# A nanobody against a Shewanella STAS domain

The site on this STAS domain-containing protein from Shewanella posed a mixed chemical problem. Its helices exposed aliphatic and aromatic groups beside a loop bearing acidic side chains, so a binder had to cover greasy surface while accommodating charge. All structures and changes in binding described here were computed, and none was measured.

Target sequence: MLEFVTQGDRCKLVGELSQQAVVQHWPKVDGLIGNQVNNLDLSGLIYSDTAGIALLIHLCGLATQAGRTLTLHSAPAQLQKLIGLYDLQDFFVEEAQ

Starting nanobody: EVQLVESGGGLVQTGGSLRLSCTASGSISNFLFMGWYRQVPGTQYELVAGILADGGELYEDSVKGRFTISRDNAKNTLYLQMNSLKPEDTGMYYCAGFRIGQRSWSWGQGTQVTVSS

Structure prediction before any mutation:
Amino acid sequence: MLEFVTQGDRCKLVGELSQQAVVQHWPKVDGLIGNQVNNLDLSGLIYSDTAGIALLIHLCGLATQAGRTLTLHSAPAQLQKLIGLYDLQDFFVEEAQ
Amino acid sequence: EVQLVESGGGLVQTGGSLRLSCTASGSISNFLFMGWYRQVPGTQYELVAGILADGGELYEDSVKGRFTISRDNAKNTLYLQMNSLKPEDTGMYYCAGFRIGQRSWSWGQGTQVTVSS
Repeated sequence: MLEFVTQGDRCKLVGELSQQAVVQHWPKVDGLIGNQVNNLDLSGLIYSDTAGIALLIHLCGLATQAGRTLTLHSAPAQLQKLIGLYDLQDFFVEEAQ
Repeated sequence: EVQLVESGGGLVQTGGSLRLSCTASGSISNFLFMGWYRQVPGTQYELVAGILADGGELYEDSVKGRFTISRDNAKNTLYLQMNSLKPEDTGMYYCAGFRIGQRSWSWGQGTQVTVSS
């Protein structure tokens, strides 16, 4: 189960960011994030896989196409292993701000 | 830098089929994600179908069951088989992907699909 909790310019992802969750949410994810969100808080994620990483990178791409920068914060340890595996550290910030 | 070139678009009647191809100038085996996007002028790009590095497939609801995404890593080519085409499928179709080594998106120039009644 994956939830998107938006407060102002931040959105917190809570739960599992798996292929199943990605397939369920992809059609709505642009609308769930909104045009004013510039920061994703990943600290509530308990699991992610390759599909999850792809969704996060996709969201960053959508923001760039719209002239915005979407920053990814506080990836938990399990996700940091995947980030390292794919050498994607430049897309992620370790602390929320 | 990997370049993506689309082909296979054209004019087709309702109920017809087309197969789009996207050939990359380099290996596609390291793409985290590759997909087909479409755009009707004046609108945002819409993901039509995507394929993940682990083989998972994603489809927009309106094309599910009619379109099939696939790839051939040996030919560095991504495909979109489009069956049972409808006028609302009309648009410019773009191949795009994120290559892990490049850490950036690559976009093709697009191929036009027009479905007439």

Residues are numbered sequentially along each chain, without an antibody numbering scheme. In each round, a script made one or more swaps in the incumbent, the best design so far, and the variant was compared with it.

## CDR3 and the hydrophobic patch

Round 1 changed isoleucine 100 to phenylalanine in CDR3, where the isoleucine lay against target Tyr86. The predicted consequence was preserved binding, and the incumbent stayed. Phe100 also met Tyr86, while binder Leu32 lost that contact and binder Tyr37 reached target Leu62. Either hydrophobic shape apparently served.

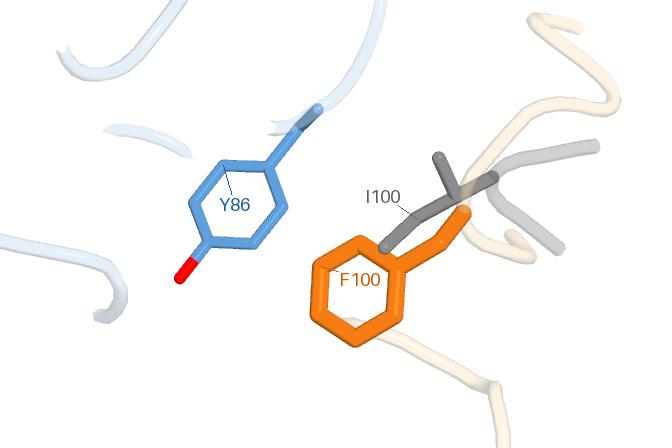
Isoleucine 100 to phenylalanine beside target Tyr86, with the old side chain gray, the new one orange and target residues blue. Here and below, any dashes link polar atoms that lie close in one sampled model; the text follows the consensus of the predictions, so the two can differ.

Round 2 paired glycine 56 to phenylalanine in CDR2 with phenylalanine 98 to tyrosine in CDR3. Gly56 had grazed target Gln19, and Phe98 had covered target Ile57, Leu88 and Phe91. What the pair did, basically, was leave predicted binding as it was, so neither was kept. Tyr98 retained the same partners, and Phe56 reached target Gln19 and Val23 without evident benefit.

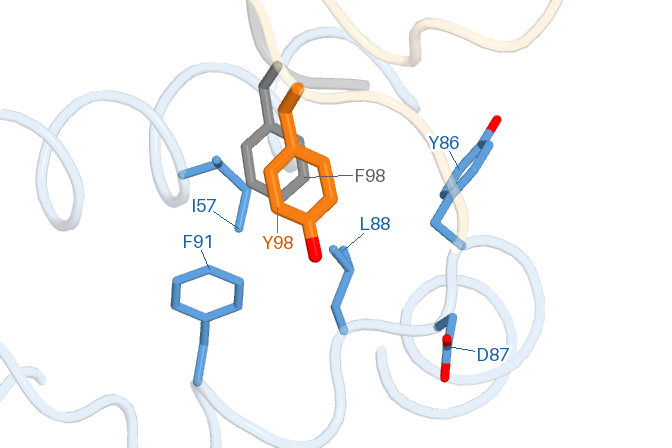
Phenylalanine 98 to tyrosine, with target Ile57, Tyr86, Asp87, Leu88 and Phe91.

Round 3 changed phenylalanine 98 to glycine, removing the ring from that same patch. When introduced into this binder, the swap impaired predicted binding and was dropped. The variant could not be placed reliably on the target. Glycine may have left the patch bare and made CDR3 too flexible.

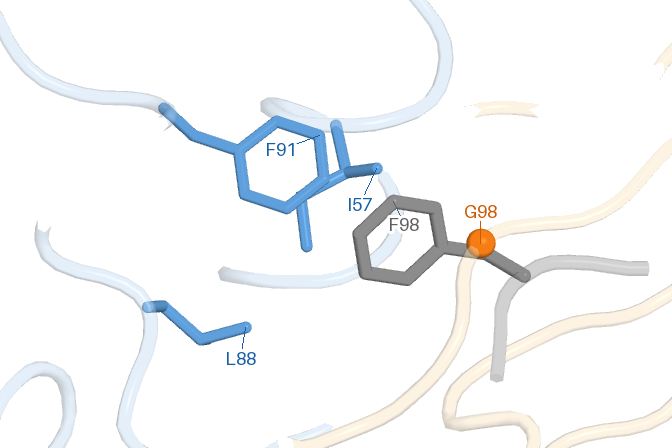
Phenylalanine 98 to glycine, with target Ile57, Leu88 and Phe91.

## The helical face and its rim

Round 4 changed phenylalanine 33 to leucine in CDR1, where the ring touched target Trp26 and Ala54. From what the model said, this likely enhanced binding, and the variant became the incumbent. Leu33 kept only Trp26 as a firm partner. The contacts did not explain the gain, though a smaller side chain may have fitted more easily.

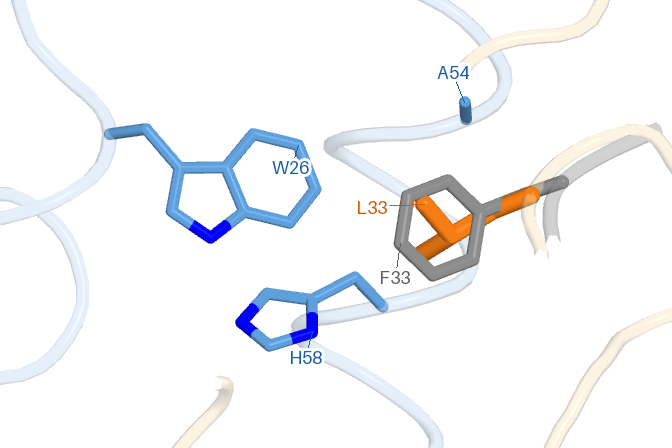
Phenylalanine 33 to leucine, with target Trp26, Ala54 and His58.

Round 5 changed arginine 103 to tyrosine in CDR3. The arginine had formed salt bridges with target Asp87 and Asp90. The predicted consequence was weakened binding, and Arg103 stayed. Tyr103 hydrogen-bonded to the side chain and backbone of Asp87 and touched target Phe91, but a neutral ring probably could not replace a positive charge beside these carboxylates.

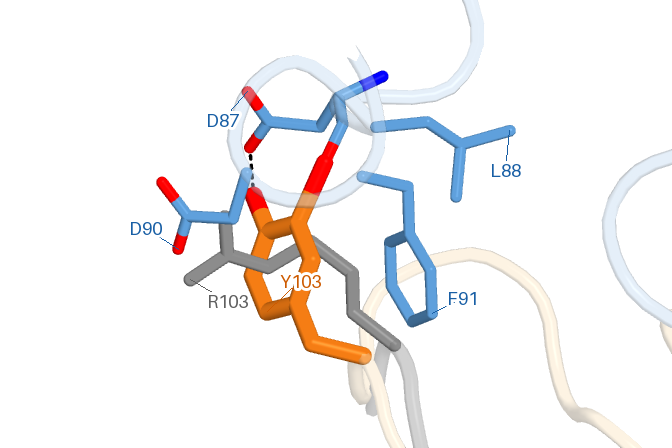
Arginine 103 to tyrosine, with target Asp87, Leu88, Asp90 and Phe91.

Round 6 changed leucine 58 to phenylalanine in CDR2, where the leucine nestled against target Val23 and Trp26. What this did, basically, was sharply reduce predicted binding, and it was discarded. No dependable binding arrangement emerged. The rigid ring was plausibly a poor shape for a space that suited leucine.

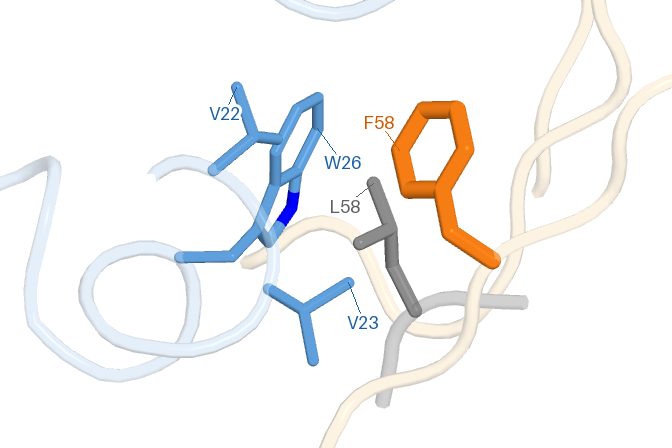
Leucine 58 to phenylalanine, with target Val22, Val23 and Trp26.

Round 7 changed alanine 53 to leucine in CDR2, where the alanine only brushed target Thr50. Once introduced, the swap improved predicted binding and was carried forward. Leu53 settled against Thr50, probably burying surface that a methyl group could not reach. Binder Trp105 gained a hydrogen bond to the backbone of target Ile57, although binder Leu32 lost contact with target Ile53, Ala54 and Ile57.

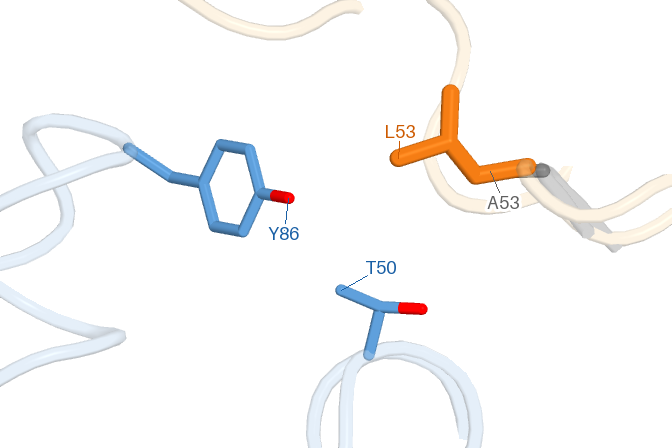
Alanine 53 to leucine, with target Thr50 and Tyr86.

## CDR3 along the acidic loop

Round 8 combined phenylalanine 98 to alanine with arginine 103 to lysine. Phe98 had still covered target Ile57, Leu88 and Phe91, and Arg103 had formed a salt bridge with target Asp90. According to the model, the pair likely enhanced binding, giving a new incumbent. Ala98 still touched Ile57 and Phe91, Lys103 lay against Asp90, and binder Trp105 reached Phe91 while losing its backbone hydrogen bond. Neither swap could be credited alone, but the ring at 98 was evidently dispensable here. Unlike glycine, alanine may have supplied enough contact and backbone restraint.

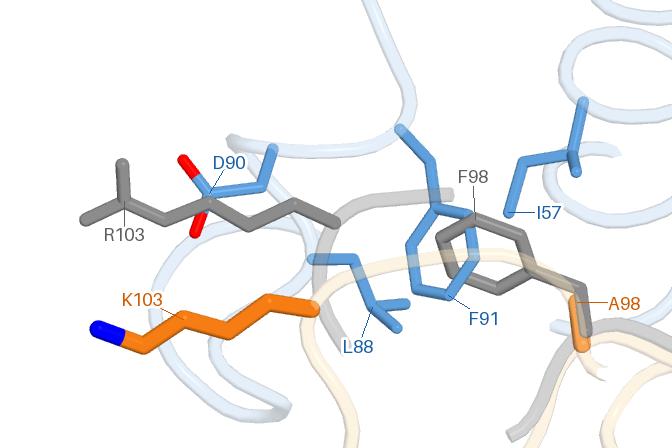
Phenylalanine 98 to alanine and arginine 103 to lysine, with target Ile57, Leu88, Asp90 and Phe91.

Round 9 changed aspartate 54 to lysine in CDR2 and glutamine 102 to alanine in CDR3. Asp54 had rested against target Gln19, while Gln102 skimmed target Asp87 and Phe91. The predicted consequence was strengthened binding, and both were kept. Lys54 made only glancing contacts, whereas Ala102 met Phe91. Binder Gly101 gained a main-chain hydrogen bond with target Tyr86, and Lys103 a salt bridge with target Asp90. CDR3 may have seated more closely, though the swaps were not separated.

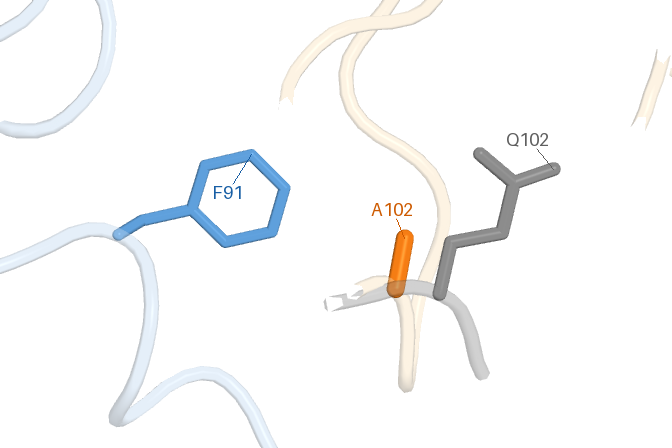
Glutamine 102 to alanine beside target Phe91.

## CDR1 and the neighboring loops

Round 10 changed leucine 32 to tryptophan, leucine 33 to valine, leucine 53 to methionine and alanine 102 to valine. Leu32, in CDR1, had sat among target Thr50, Ile53, Ala54 and Leu88, and Leu33 had lightly touched target Trp26, Ala54 and His58. Binder Leu53 and Ala102 had met target Thr50 and Phe91, respectively. What the set did, basically, was greatly reduce predicted binding, and the incumbent stood. The variant had no trustworthy placement. Crowding by Trp32 was plausible, but any of the swaps could have contributed.

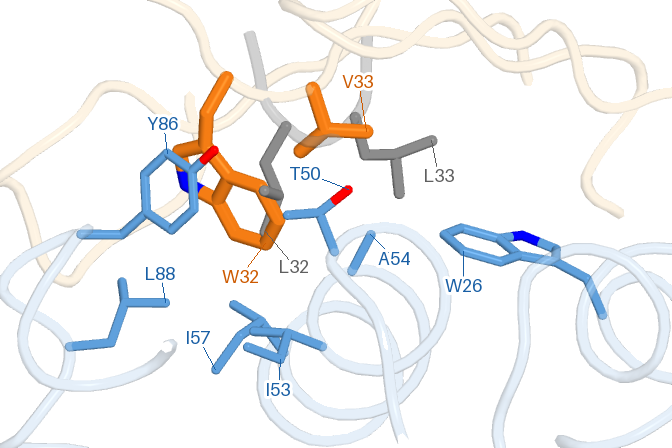
Leucine 32 to tryptophan and leucine 33 to valine, with target Trp26, Thr50, Ile53, Ala54, Ile57, Tyr86 and Leu88.

Round 11 changed leucine 32 to isoleucine, in that same hollow, and leucine 58 to phenylalanine, beside target Val23 and Trp26. When introduced together, they severely impaired predicted binding and were dropped. Ile32 lost target Ala54, and Phe58 lost Val23. Phe58 had already been very costly alone, so this said little about isoleucine.

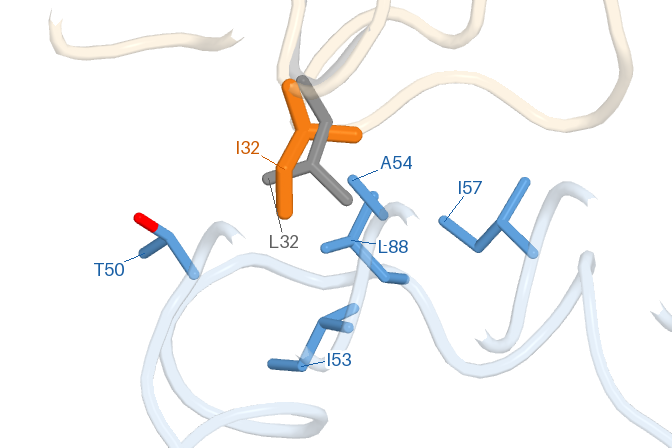
Leucine 32 to isoleucine, with target Thr50, Ile53, Ala54, Ile57 and Leu88.

Round 12 changed lysine 54 to aspartate, alanine 98 to glycine, alanine 102 to serine and lysine 103 to arginine. Lys54 had grazed target Gln19 and Thr50, both alanines had touched target Phe91, and Lys103 had paired with target Asp90. From what the model said, binding likely diminished greatly, and none was kept. Asp54 had no lasting partner, Gly98 and Ser102 made only faint contacts, and Arg103 touched Asp90 without a salt bridge. A loosened CDR3 would fit the earlier glycine result, but the cause was not isolated.

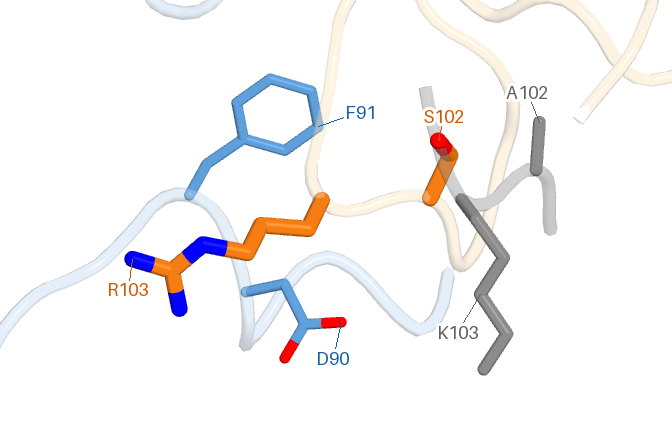
Alanine 102 to serine and lysine 103 to arginine, with target Asp90 and Phe91.

Round 13 changed only leucine 32 to serine, at the contact with target Thr50, Ile53, Ala54 and Leu88. The predicted consequence was much weaker binding, so Leu32 remained. The model could not position this variant with confidence. A short polar side chain presumably left the largely nonpolar hollow unfilled.

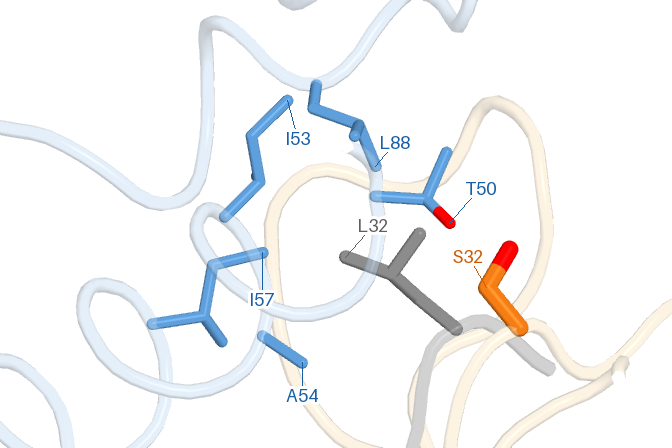
Leucine 32 to serine, with the variant laid onto the earlier design's pose beside target Thr50, Ile53, Ala54, Ile57 and Leu88.

## The CDR2 and CDR3 flanks

Round 14 changed alanine 98 to tyrosine and tryptophan 105 to leucine in CDR3. Both old residues had touched target Phe91, and Trp105 also met target Ile57. What this did, basically, was cut predicted binding sharply, and the incumbent held. Tyr98 covered target Ile57, Leu88 and Phe91, but Leu105 found no stable partner, and binder Gly101 lost its hydrogen bond. Leucine may have lacked reach, or tyrosine, tolerated earlier, may no longer have suited the altered loop.

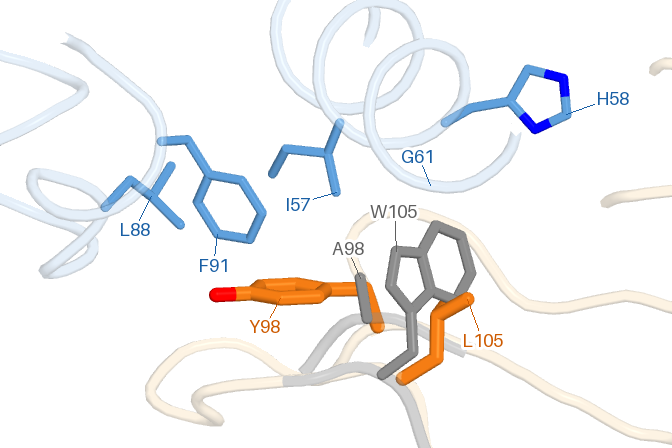
Alanine 98 to tyrosine and tryptophan 105 to leucine, with target Ile57, His58, Gly61, Leu88 and Phe91.

Round 15 changed leucine 52 to isoleucine, lysine 54 to aspartate and glycine 56 to threonine in CDR2, plus tryptophan 105 to methionine. Leu52 had touched target Gln19 and Ala51, Lys54 and Gly56 had skimmed Gln19, and Trp105 had met target Ile57 and Phe91. Introduced together, these improved predicted binding and became the incumbent. Ile52 spanned target Thr50, Ala51 and Ala54, Thr56 hydrogen-bonded to Gln19, and binder Asp54 stayed peripheral. Met105 reached target Gly61 and Phe91, perhaps because it is longer and more flexible than leucine. No single swap could be credited.

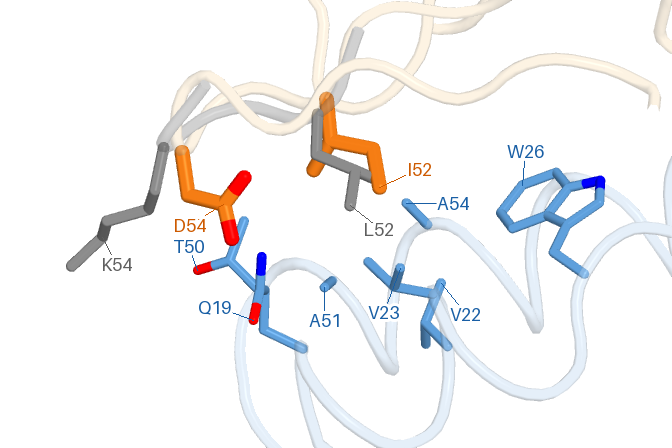
Leucine 52 to isoleucine and lysine 54 to aspartate, with target Gln19, Val22, Val23, Trp26, Thr50, Ala51 and Ala54.

Round 16 changed alanine 102 to glutamine and lysine 103 to arginine. Ala102 had lightly touched target Asp87, Leu88 and Phe91, and Lys103 had lain against target Asp90. By the model's account, the pair likely diminished binding greatly, and it was set aside. Their own contacts hardly changed and did not explain the drop. Elsewhere, binder Leu32 traded target Leu88 for Ile53 and Ala54, and binder Trp107 lost its hydrogen bond to target Gln65, suggesting a shifted fit.

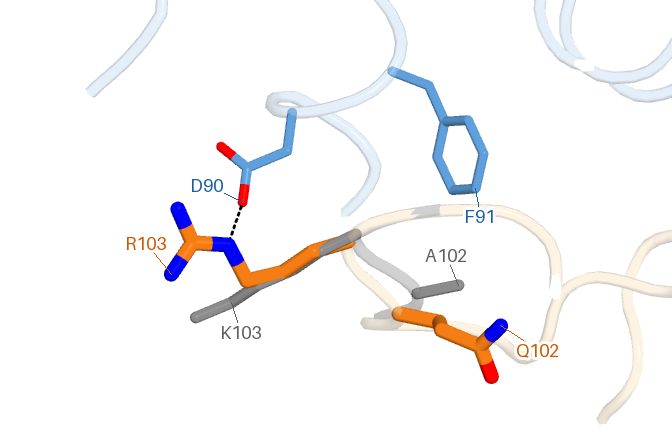
Lysine 103 to arginine and alanine 102 to glutamine, with target Asp90 and Phe91.

## The whole interface

The best design came from round 15. It had a confidently modelled interface and far better predicted binding than the start, and it carried the new residues Leu33, Ile52, Leu53, Thr56, Ala98, Ala102, Lys103 and Met105.

Final nanobody: EVQLVESGGGLVQTGGSLRLSCTASGSISNFLLMGWYRQVPGTQYELVAGIILDGTELYEDSVKGRFTISRDNAKNTLYLQMNSLKPEDTGMYYCAGARIGAKSMSWGQGTQVTVSS

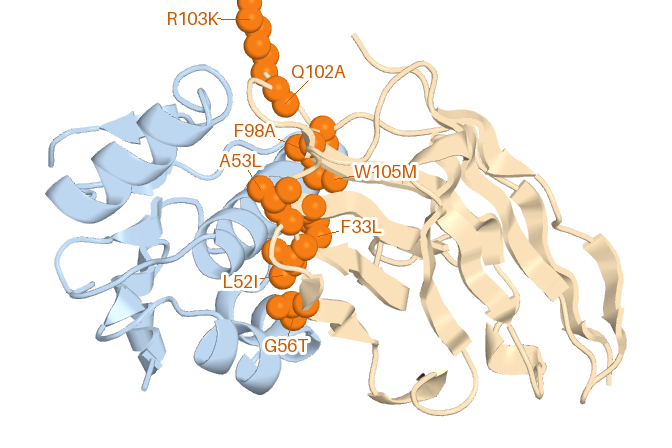
The final complex, with the target pale blue, the binder pale orange and side chains that differ from the start as orange spheres.

The predictions favored medium-sized aliphatic side chains across the target's helical face: binder Leu32 against Ile57, Tyr86 and Leu88, binder Leu33 and Leu58 around Trp26, and binder Leu53 at Thr50. Framework Tyr37 and Trp107 supplied hydrogen bonds to target His58 and Gln65. Binder Ile52, Thr56 and Met105 were supported only as a group.

Along the target's acidic loop, the predictions favored a compact CDR3, with alanines at 98 and 102, a hydrophobic residue at 100, the Gly101 backbone paired with target Tyr86, and a positive residue at 103 near target Asp90, lysine in the best combinations. They disfavored serine at binder position 32, phenylalanine at 58, glycine at 98 and tyrosine at 103. On this surface, fit appeared to matter more than bulk.